# Mutating a minibinder against an HPt domain-containing protein

The target is an HPt domain-containing protein from Microlunatus.

Target sequence: MSEKNDTNAGRPSADGQSRSGGDPTTDISSGTSSGTSPDAAEALHRVADIADRARERNIGRAGDLAAWASIGRAGRISAEQRGEAAEIAHQLAGSAGTFGYQAATDVAREVERLFGEADGAEAWTRLTECVRDLVRRLQEPPELTALE

Starting binder: SKKEKQEAYTKLFKTVKKLDFSSDFSVLKNKLSSIFKKLGVEFPDDKKKLAKKIVDLLESFYKEAEN

All structures and binding effects described here are computed predictions, not experimental measurements.

## 1. Phe13 to Leu and Lys48 to Ile

In the starting binder, our first baseline, Phe13 on helix 1 rests against target Val47, Ala51 and Phe99, while Lys48 on helix 3 touches target Asp39. The double mutant is predicted to bind far more loosely and cannot be placed reliably on the target. Leucine may underfill the aromatic site, but either mutation could be responsible.

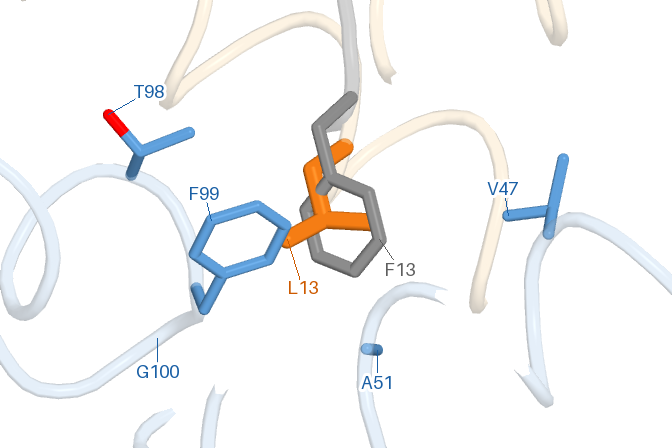
Binder Phe13 to Leu beside target Val47, Ala51 and Phe99, with the old side chain gray, the new one orange and target residues blue. These views use one predicted model apiece and draw its polar contacts as dashes; the text counts only contacts that most of the models share.

## 2. Tyr62 to Phe

Binder Tyr62, on helix 3, lies against target Ile50, Arg53, Ala54 and Arg57, and its backbone hydrogen-bonds to Arg57. Introducing phenylalanine sharply lowers predicted affinity. Those contacts survive, although binder Lys18 loses target Glu148 and binder Phe61 loses target Ser95. The hydroxyl seems to matter, but the local contacts do not show why.

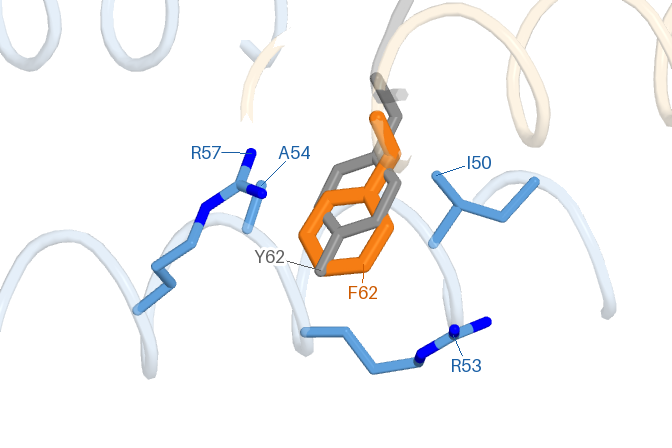
Binder Tyr62 to Phe beside target Ile50, Arg53, Ala54 and Arg57.

## 3. Tyr62 to Gly

This mutation removes the binder side chain lying along target Ile50, Arg53, Ala54 and Arg57. The change badly hurts modelled binding, leaving no trustworthy complex. Losing the ring's broad packing surface is a likely cause.

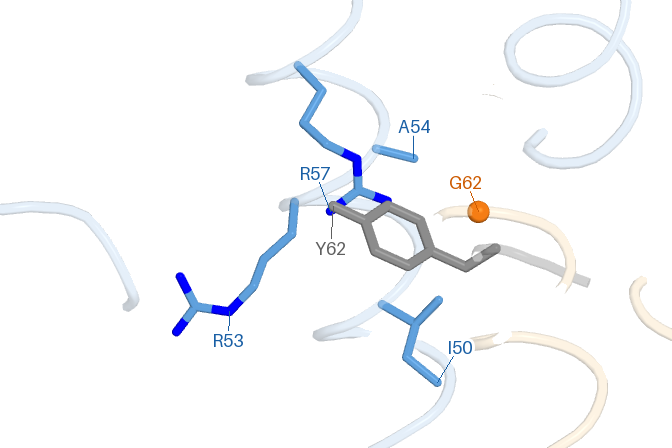
Binder Tyr62 to Gly beside target Ile50, Arg53, Ala54 and Arg57.

## 4. Lys14 to Arg

Binder Lys14, on helix 1, has no consistent target partner. The predicted effect of arginine is neutral, so the baseline stays. Arg14 grazes target Gly97, Gln102 and Leu144, probably too lightly to matter, while binder Lys18 loses target Glu148.

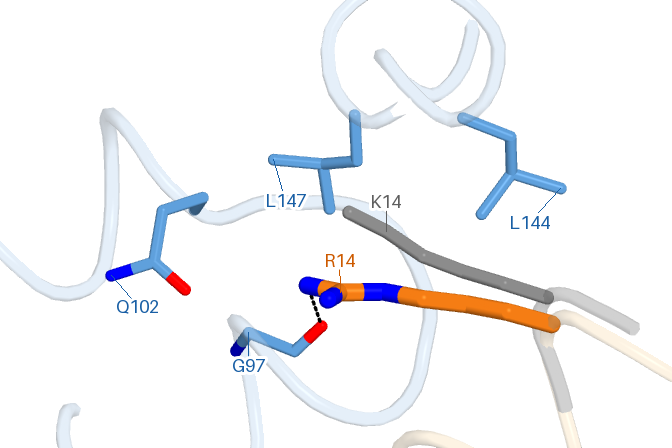
Binder Lys14 to Arg near target Gly97, Gln102 and Leu144.

## 5. Glu66 to Arg

Binder Glu66, at the end of helix 3, leans on target Arg57. What arginine does here is reduce predicted binding. It puts a positive charge close to that same target arginine, which suggests repulsion.

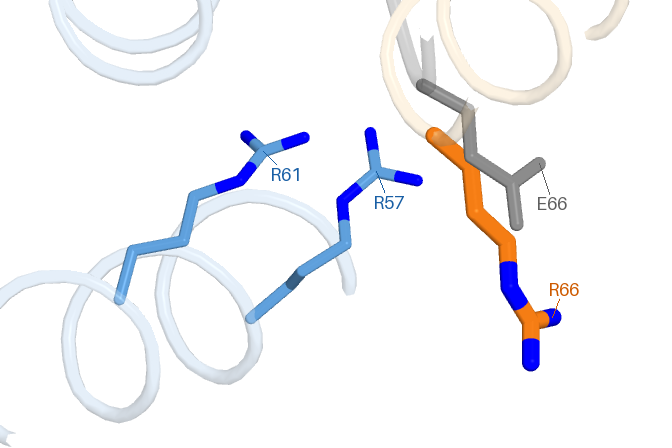
Binder Glu66 to Arg near target Arg57 and Arg61.

## 6. Tyr62 to Asp

A short acid replaces the binder ring that covers target Ile50, Arg53, Ala54 and Arg57. This mutant is expected to bind much more loosely than the baseline. Asp62 touches target Ala54 and forms a salt bridge with Arg57, and binder Leu58 gains target Ile50. Charge pairing apparently cannot replace tyrosine's fit.

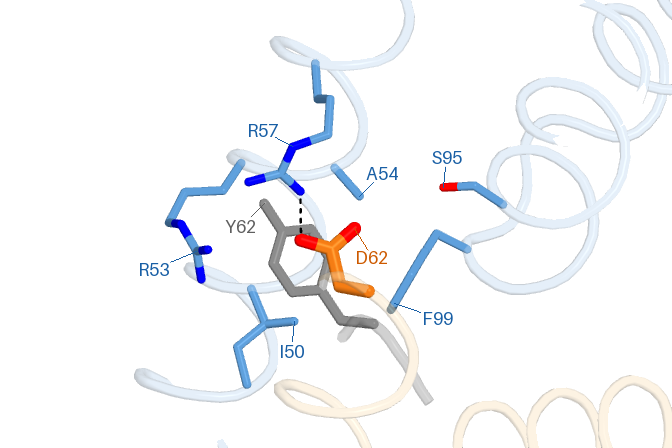
Binder Tyr62 to Asp beside target Ile50, Arg53, Ala54 and Arg57.

## 7. Val55 to Tyr and Tyr62 to Trp

On binder helix 3, Val55 meets target Ala43 and Arg46, and Tyr62 meets the target patch from Ile50 to Arg57. The pair is flagged as far looser in the prediction, and no dependable arrangement emerges. Both side chains grow, so crowding at either site is plausible.

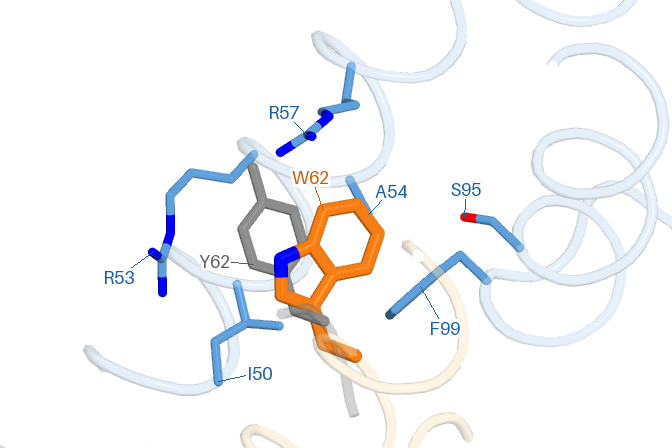
Binder Tyr62 to Trp beside target Ile50, Arg53, Ala54 and Arg57.

## 8. Val16 to Tyr and Phe21 to Tyr

Binder Val16, on helix 1, touches target Val47, and binder Phe21, in the following loop, touches target Ala40 and Leu44. Introducing both tyrosines greatly lowers computed affinity, and the binder's placement becomes uncertain. These nonpolar surfaces may tolerate extra bulk or hydroxyls poorly, though the two effects cannot be separated.

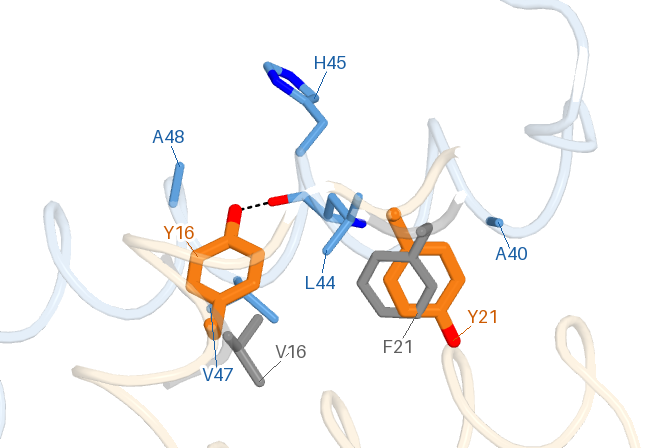
Binder Val16 to Tyr and Phe21 to Tyr near target Ala40, Leu44 and Val47.

## 9. Lys18 to Glu and Val55 to Arg

Binder Lys18, on helix 1, hydrogen-bonds to the backbone of target Glu148, while binder Val55 sits against target Ala43 and Arg46. The combined change severely hurts predicted binding. There is no reliable complex to inspect, but each new charge could face a like charge on the target.

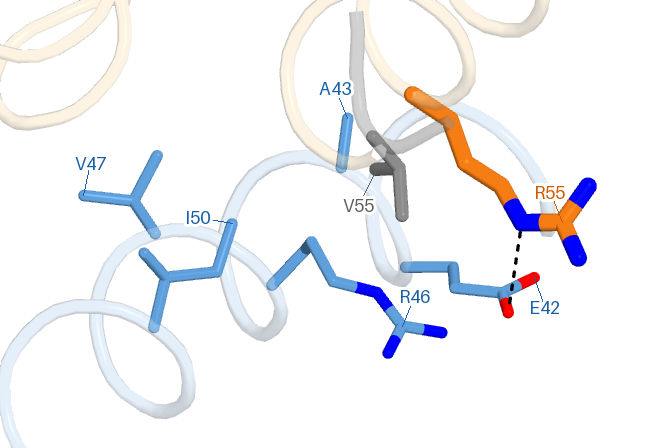
Binder Val55 to Arg near target Ala43, Arg46 and Val47.

## 10. Glu66 to Gly

Binder Glu66 loses the side chain that touches target Arg57. The predicted effect is favorable, and this mutant becomes the baseline. Gly66 only brushes target Arg57 and Arg61, and binder Lys18 loses target Glu148. The contacts do not explain the gain; perhaps the helix end settles more easily without a long side chain.

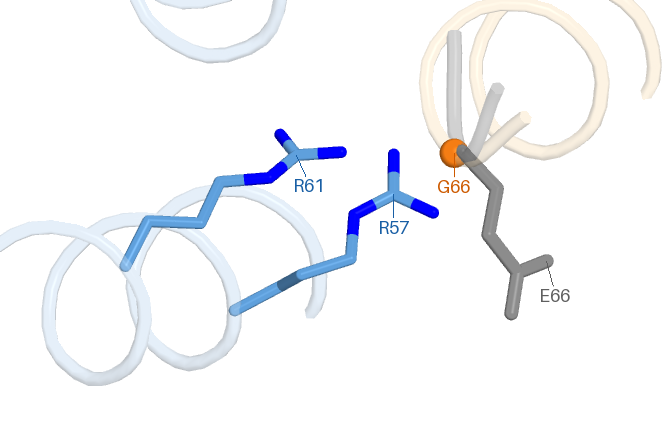
Binder Glu66 to Gly near target Arg57 and Arg61.

## 11. Lys14 to Arg

With Gly66 carried forward, binder Lys14 still lacks a steady partner. Arginine leaves predicted binding about where it was and is not kept. Arg14 now rests on target Leu144 and binder Phe13 gains target Thr98, but these additions seem to contribute little.

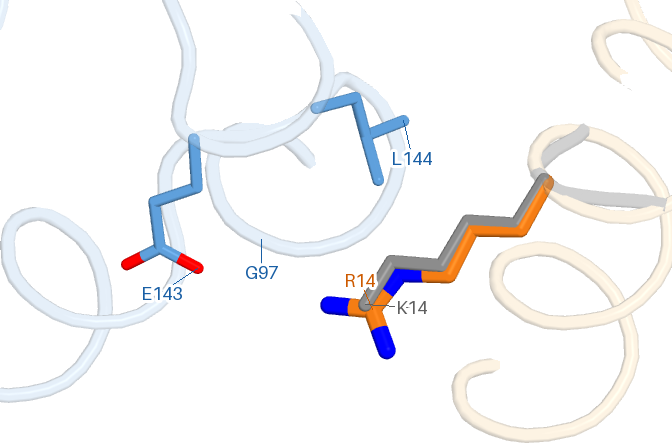
Binder Lys14 to Arg near target Gly97, Glu143 and Leu144, with the old binder laid onto the new pose.

## 12. Phe21 to Tyr and Tyr62 to Trp

Binder Phe21 covers target Ala40 and Leu44, and binder Tyr62 covers target Ile50, Arg53, Ala54 and Arg57. The mutant is expected to be far looser than the baseline, and its position is unresolved. Staying aromatic is apparently not enough at one or both sites.

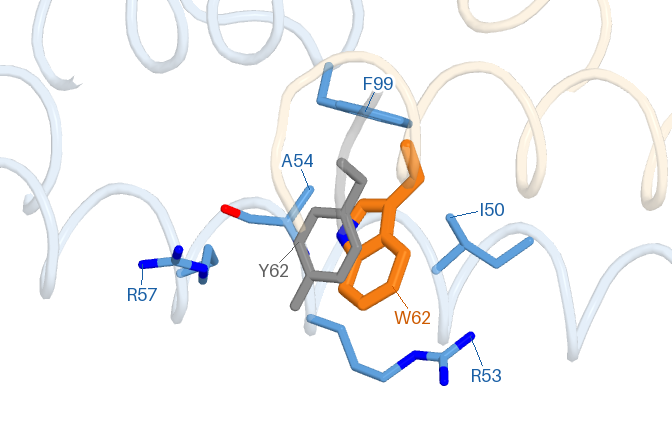
Binder Tyr62 to Trp beside target Ile50, Arg53, Ala54 and Arg57.

## 13. Phe13 to His

Binder Phe13 nestles among target Val47, Ala51 and Phe99. Histidine is predicted to make binding much weaker, with no convincing complex. Its smaller, polar ring probably suits this hydrophobic patch poorly, and here no second mutation clouds the result.

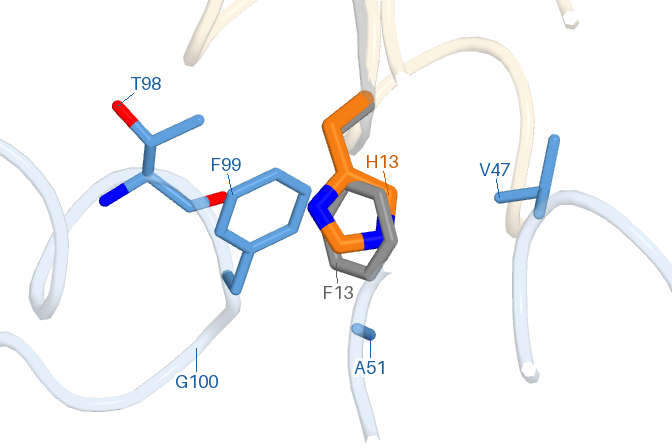
Binder Phe13 to His near target Val47, Ala51 and Phe99, with the mutant laid onto the earlier design's pose.

## 14. Val55 to Tyr and Glu59 to Phe

Binder Val55 contacts target Ala43 and Arg46; one turn along, Glu59 touches target Ile50 and forms a salt bridge with target Arg53. Introducing the two rings steeply lowers modelled affinity and leaves the binding geometry uncertain. Crowding, loss of the charge pair, or both could be responsible.

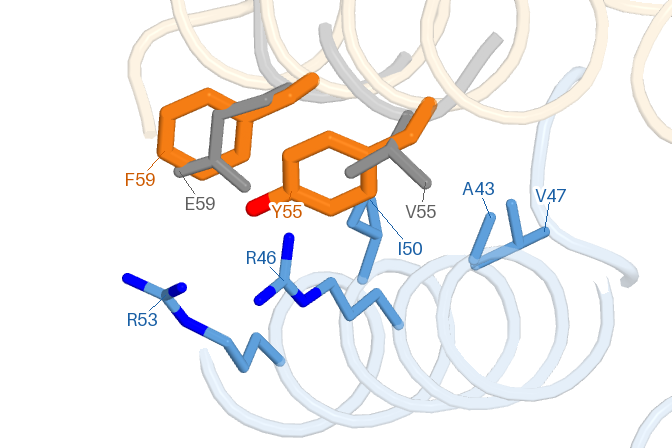
Binder Val55 to Tyr and Glu59 to Phe near target Ala43, Arg46, Ile50 and Arg53.

## 15. Gln6 to Leu

Binder Gln6, on helix 1, touches target Gly94 and hydrogen-bonds to its backbone. The change is neutral for predicted binding and is not kept. Leu6 retains the contact without the bond, and binder Phe13 gains target Thr98. That hydrogen bond appears dispensable, or offset by packing.

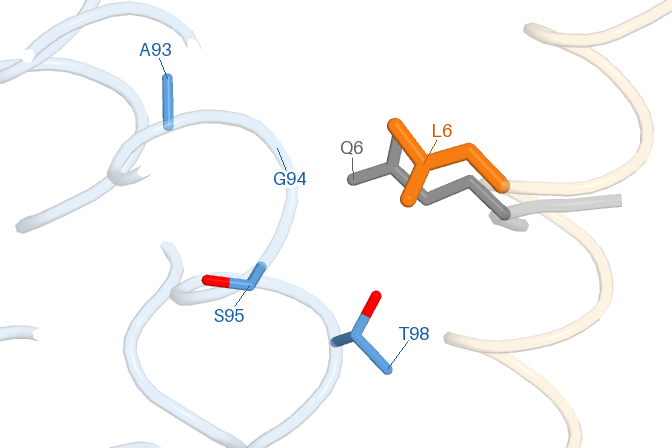
Binder Gln6 to Leu near target Gly94, Ser95 and Thr98.

## 16. Phe61 to Gln

Binder Phe61, on helix 3, spans target Ser95, Thr98 and Phe99. The computed effect of glutamine is detrimental. Of those partners it keeps only Thr98. Binder Thr10 switches its hydrogen bond from target Thr98 to the backbone of Gly97, and binder Ala65 gains target Ser95. These adjustments probably cannot repay the lost aromatic packing.

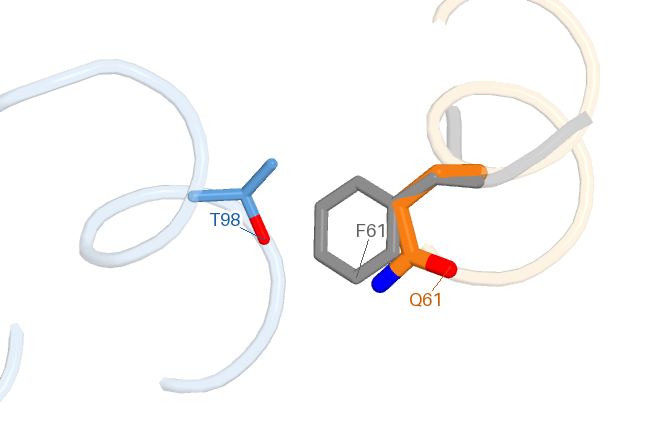
Binder Phe61 to Gln near target Thr98, with the old binder laid onto the new pose.

## 17. Lys14 to Arg and Ala51 to Leu

Binder Lys14 has no regular partner, and binder Ala51, on helix 3, just reaches target Ala43. Together the mutations boost predicted binding, and both enter the baseline. The binder shifts, with Arg14 against target Leu144 and Leu51 against target Asp39, Ala40 and Ala43. Since Arg14 alone is neutral in the predictions, leucine filling spare space is the likelier cause, though the two may cooperate.

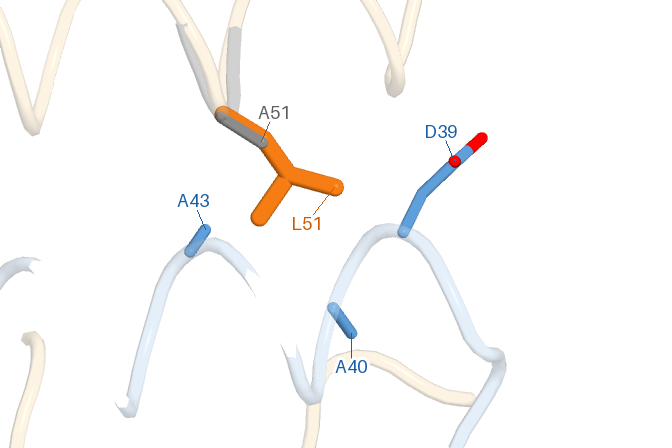
Binder Ala51 to Leu near target Asp39, Ala40 and Ala43, with the old binder laid onto the new pose.

## 18. Lys63 to Glu

Binder Lys63, on helix 3, makes no lasting target contact. The mutant is predicted to bind on par with the baseline, which stays. Glu63 also finds no partner, which probably explains why reversing the charge matters little.

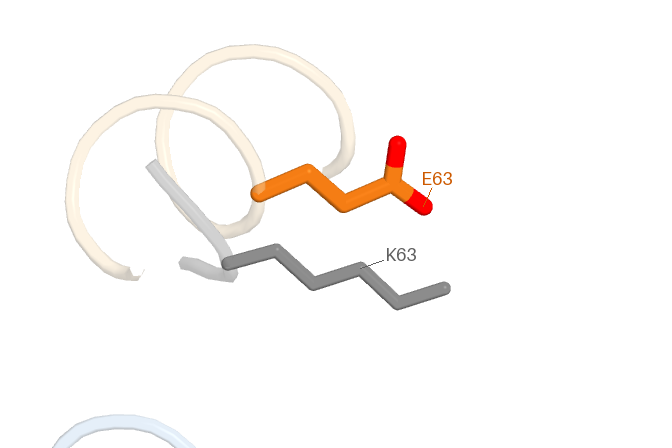
Binder Lys63 to Glu, with no target residue close enough to draw.

## 19. Thr10 to Leu and Ile54 to Leu

Binder Thr10, on helix 1, hydrogen-bonds to target Thr98, and binder Ile54, on helix 3, skims target Val47. The pair is predicted to bind far more loosely. The binder shifts: Leu10 touches target Gly97 and Thr98 without a hydrogen bond, and Leu54 has no steady partner. Binder Phe21 gains target Ala43, but binder Gln6 loses its bond to target Gly94 and binder Phe13 loses target Val47 and Leu144. Either mutation may be unseating helix 1.

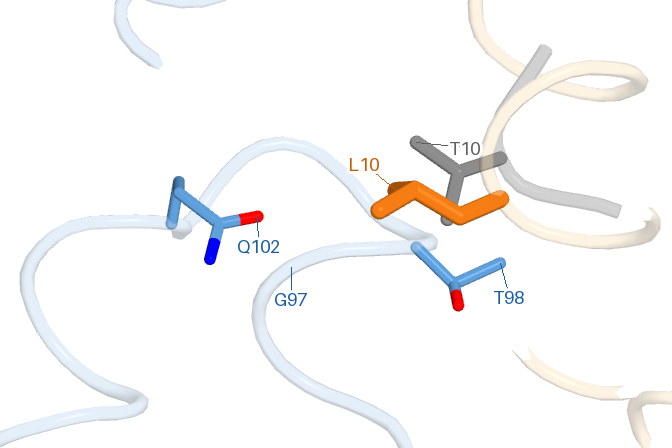
Binder Thr10 to Leu near target Gly97, Thr98 and Gln102.

## What this target wants from a binder

The best design is mutant 17, which carries Lys14 to Arg, Ala51 to Leu and Glu66 to Gly. Its interface is confidently modelled, and it is predicted to bind better than the start.

Final binder: SKKEKQEAYTKLFRTVKKLDFSSDFSVLKNKLSSIFKKLGVEFPDDKKKLLKKIVDLLESFYKEAGN

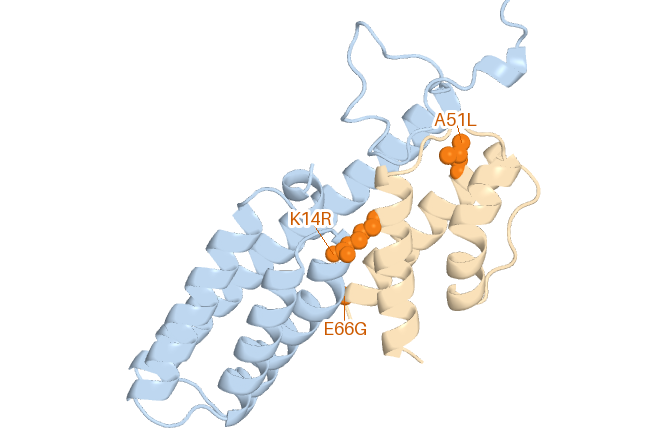
The final complex, with the target pale blue, the binder pale orange and side chains that differ from the start as orange spheres.

The predictions favor three binder aromatics: Phe13 against target Val47, Ala51 and Phe99; Phe61 against target Ser95, Thr98 and Phe99; and Tyr62 against target Ile50, Arg53, Ala54 and Arg57. Single mutations support each, and even phenylalanine cannot stand in for Tyr62.

Around this core, they favor leucine at binder position 51, tested alongside Arg14, and glycine at 66. Binder Thr10, Val16, Phe21, Lys48, Ile54, Val55 and Glu59 are sensible to keep, although they are mutated only in pairs. In the final model, Lys48 and Glu59 form salt bridges with target Asp39 and Arg53, respectively. Binder positions 6, 14 and 63 tolerate the substitutions tried.

The predictions argue against smaller or more polar replacements for the core aromatics, a positive charge at binder position 66 beside target Arg57 and, more tentatively, bulky side chains at binder position 55.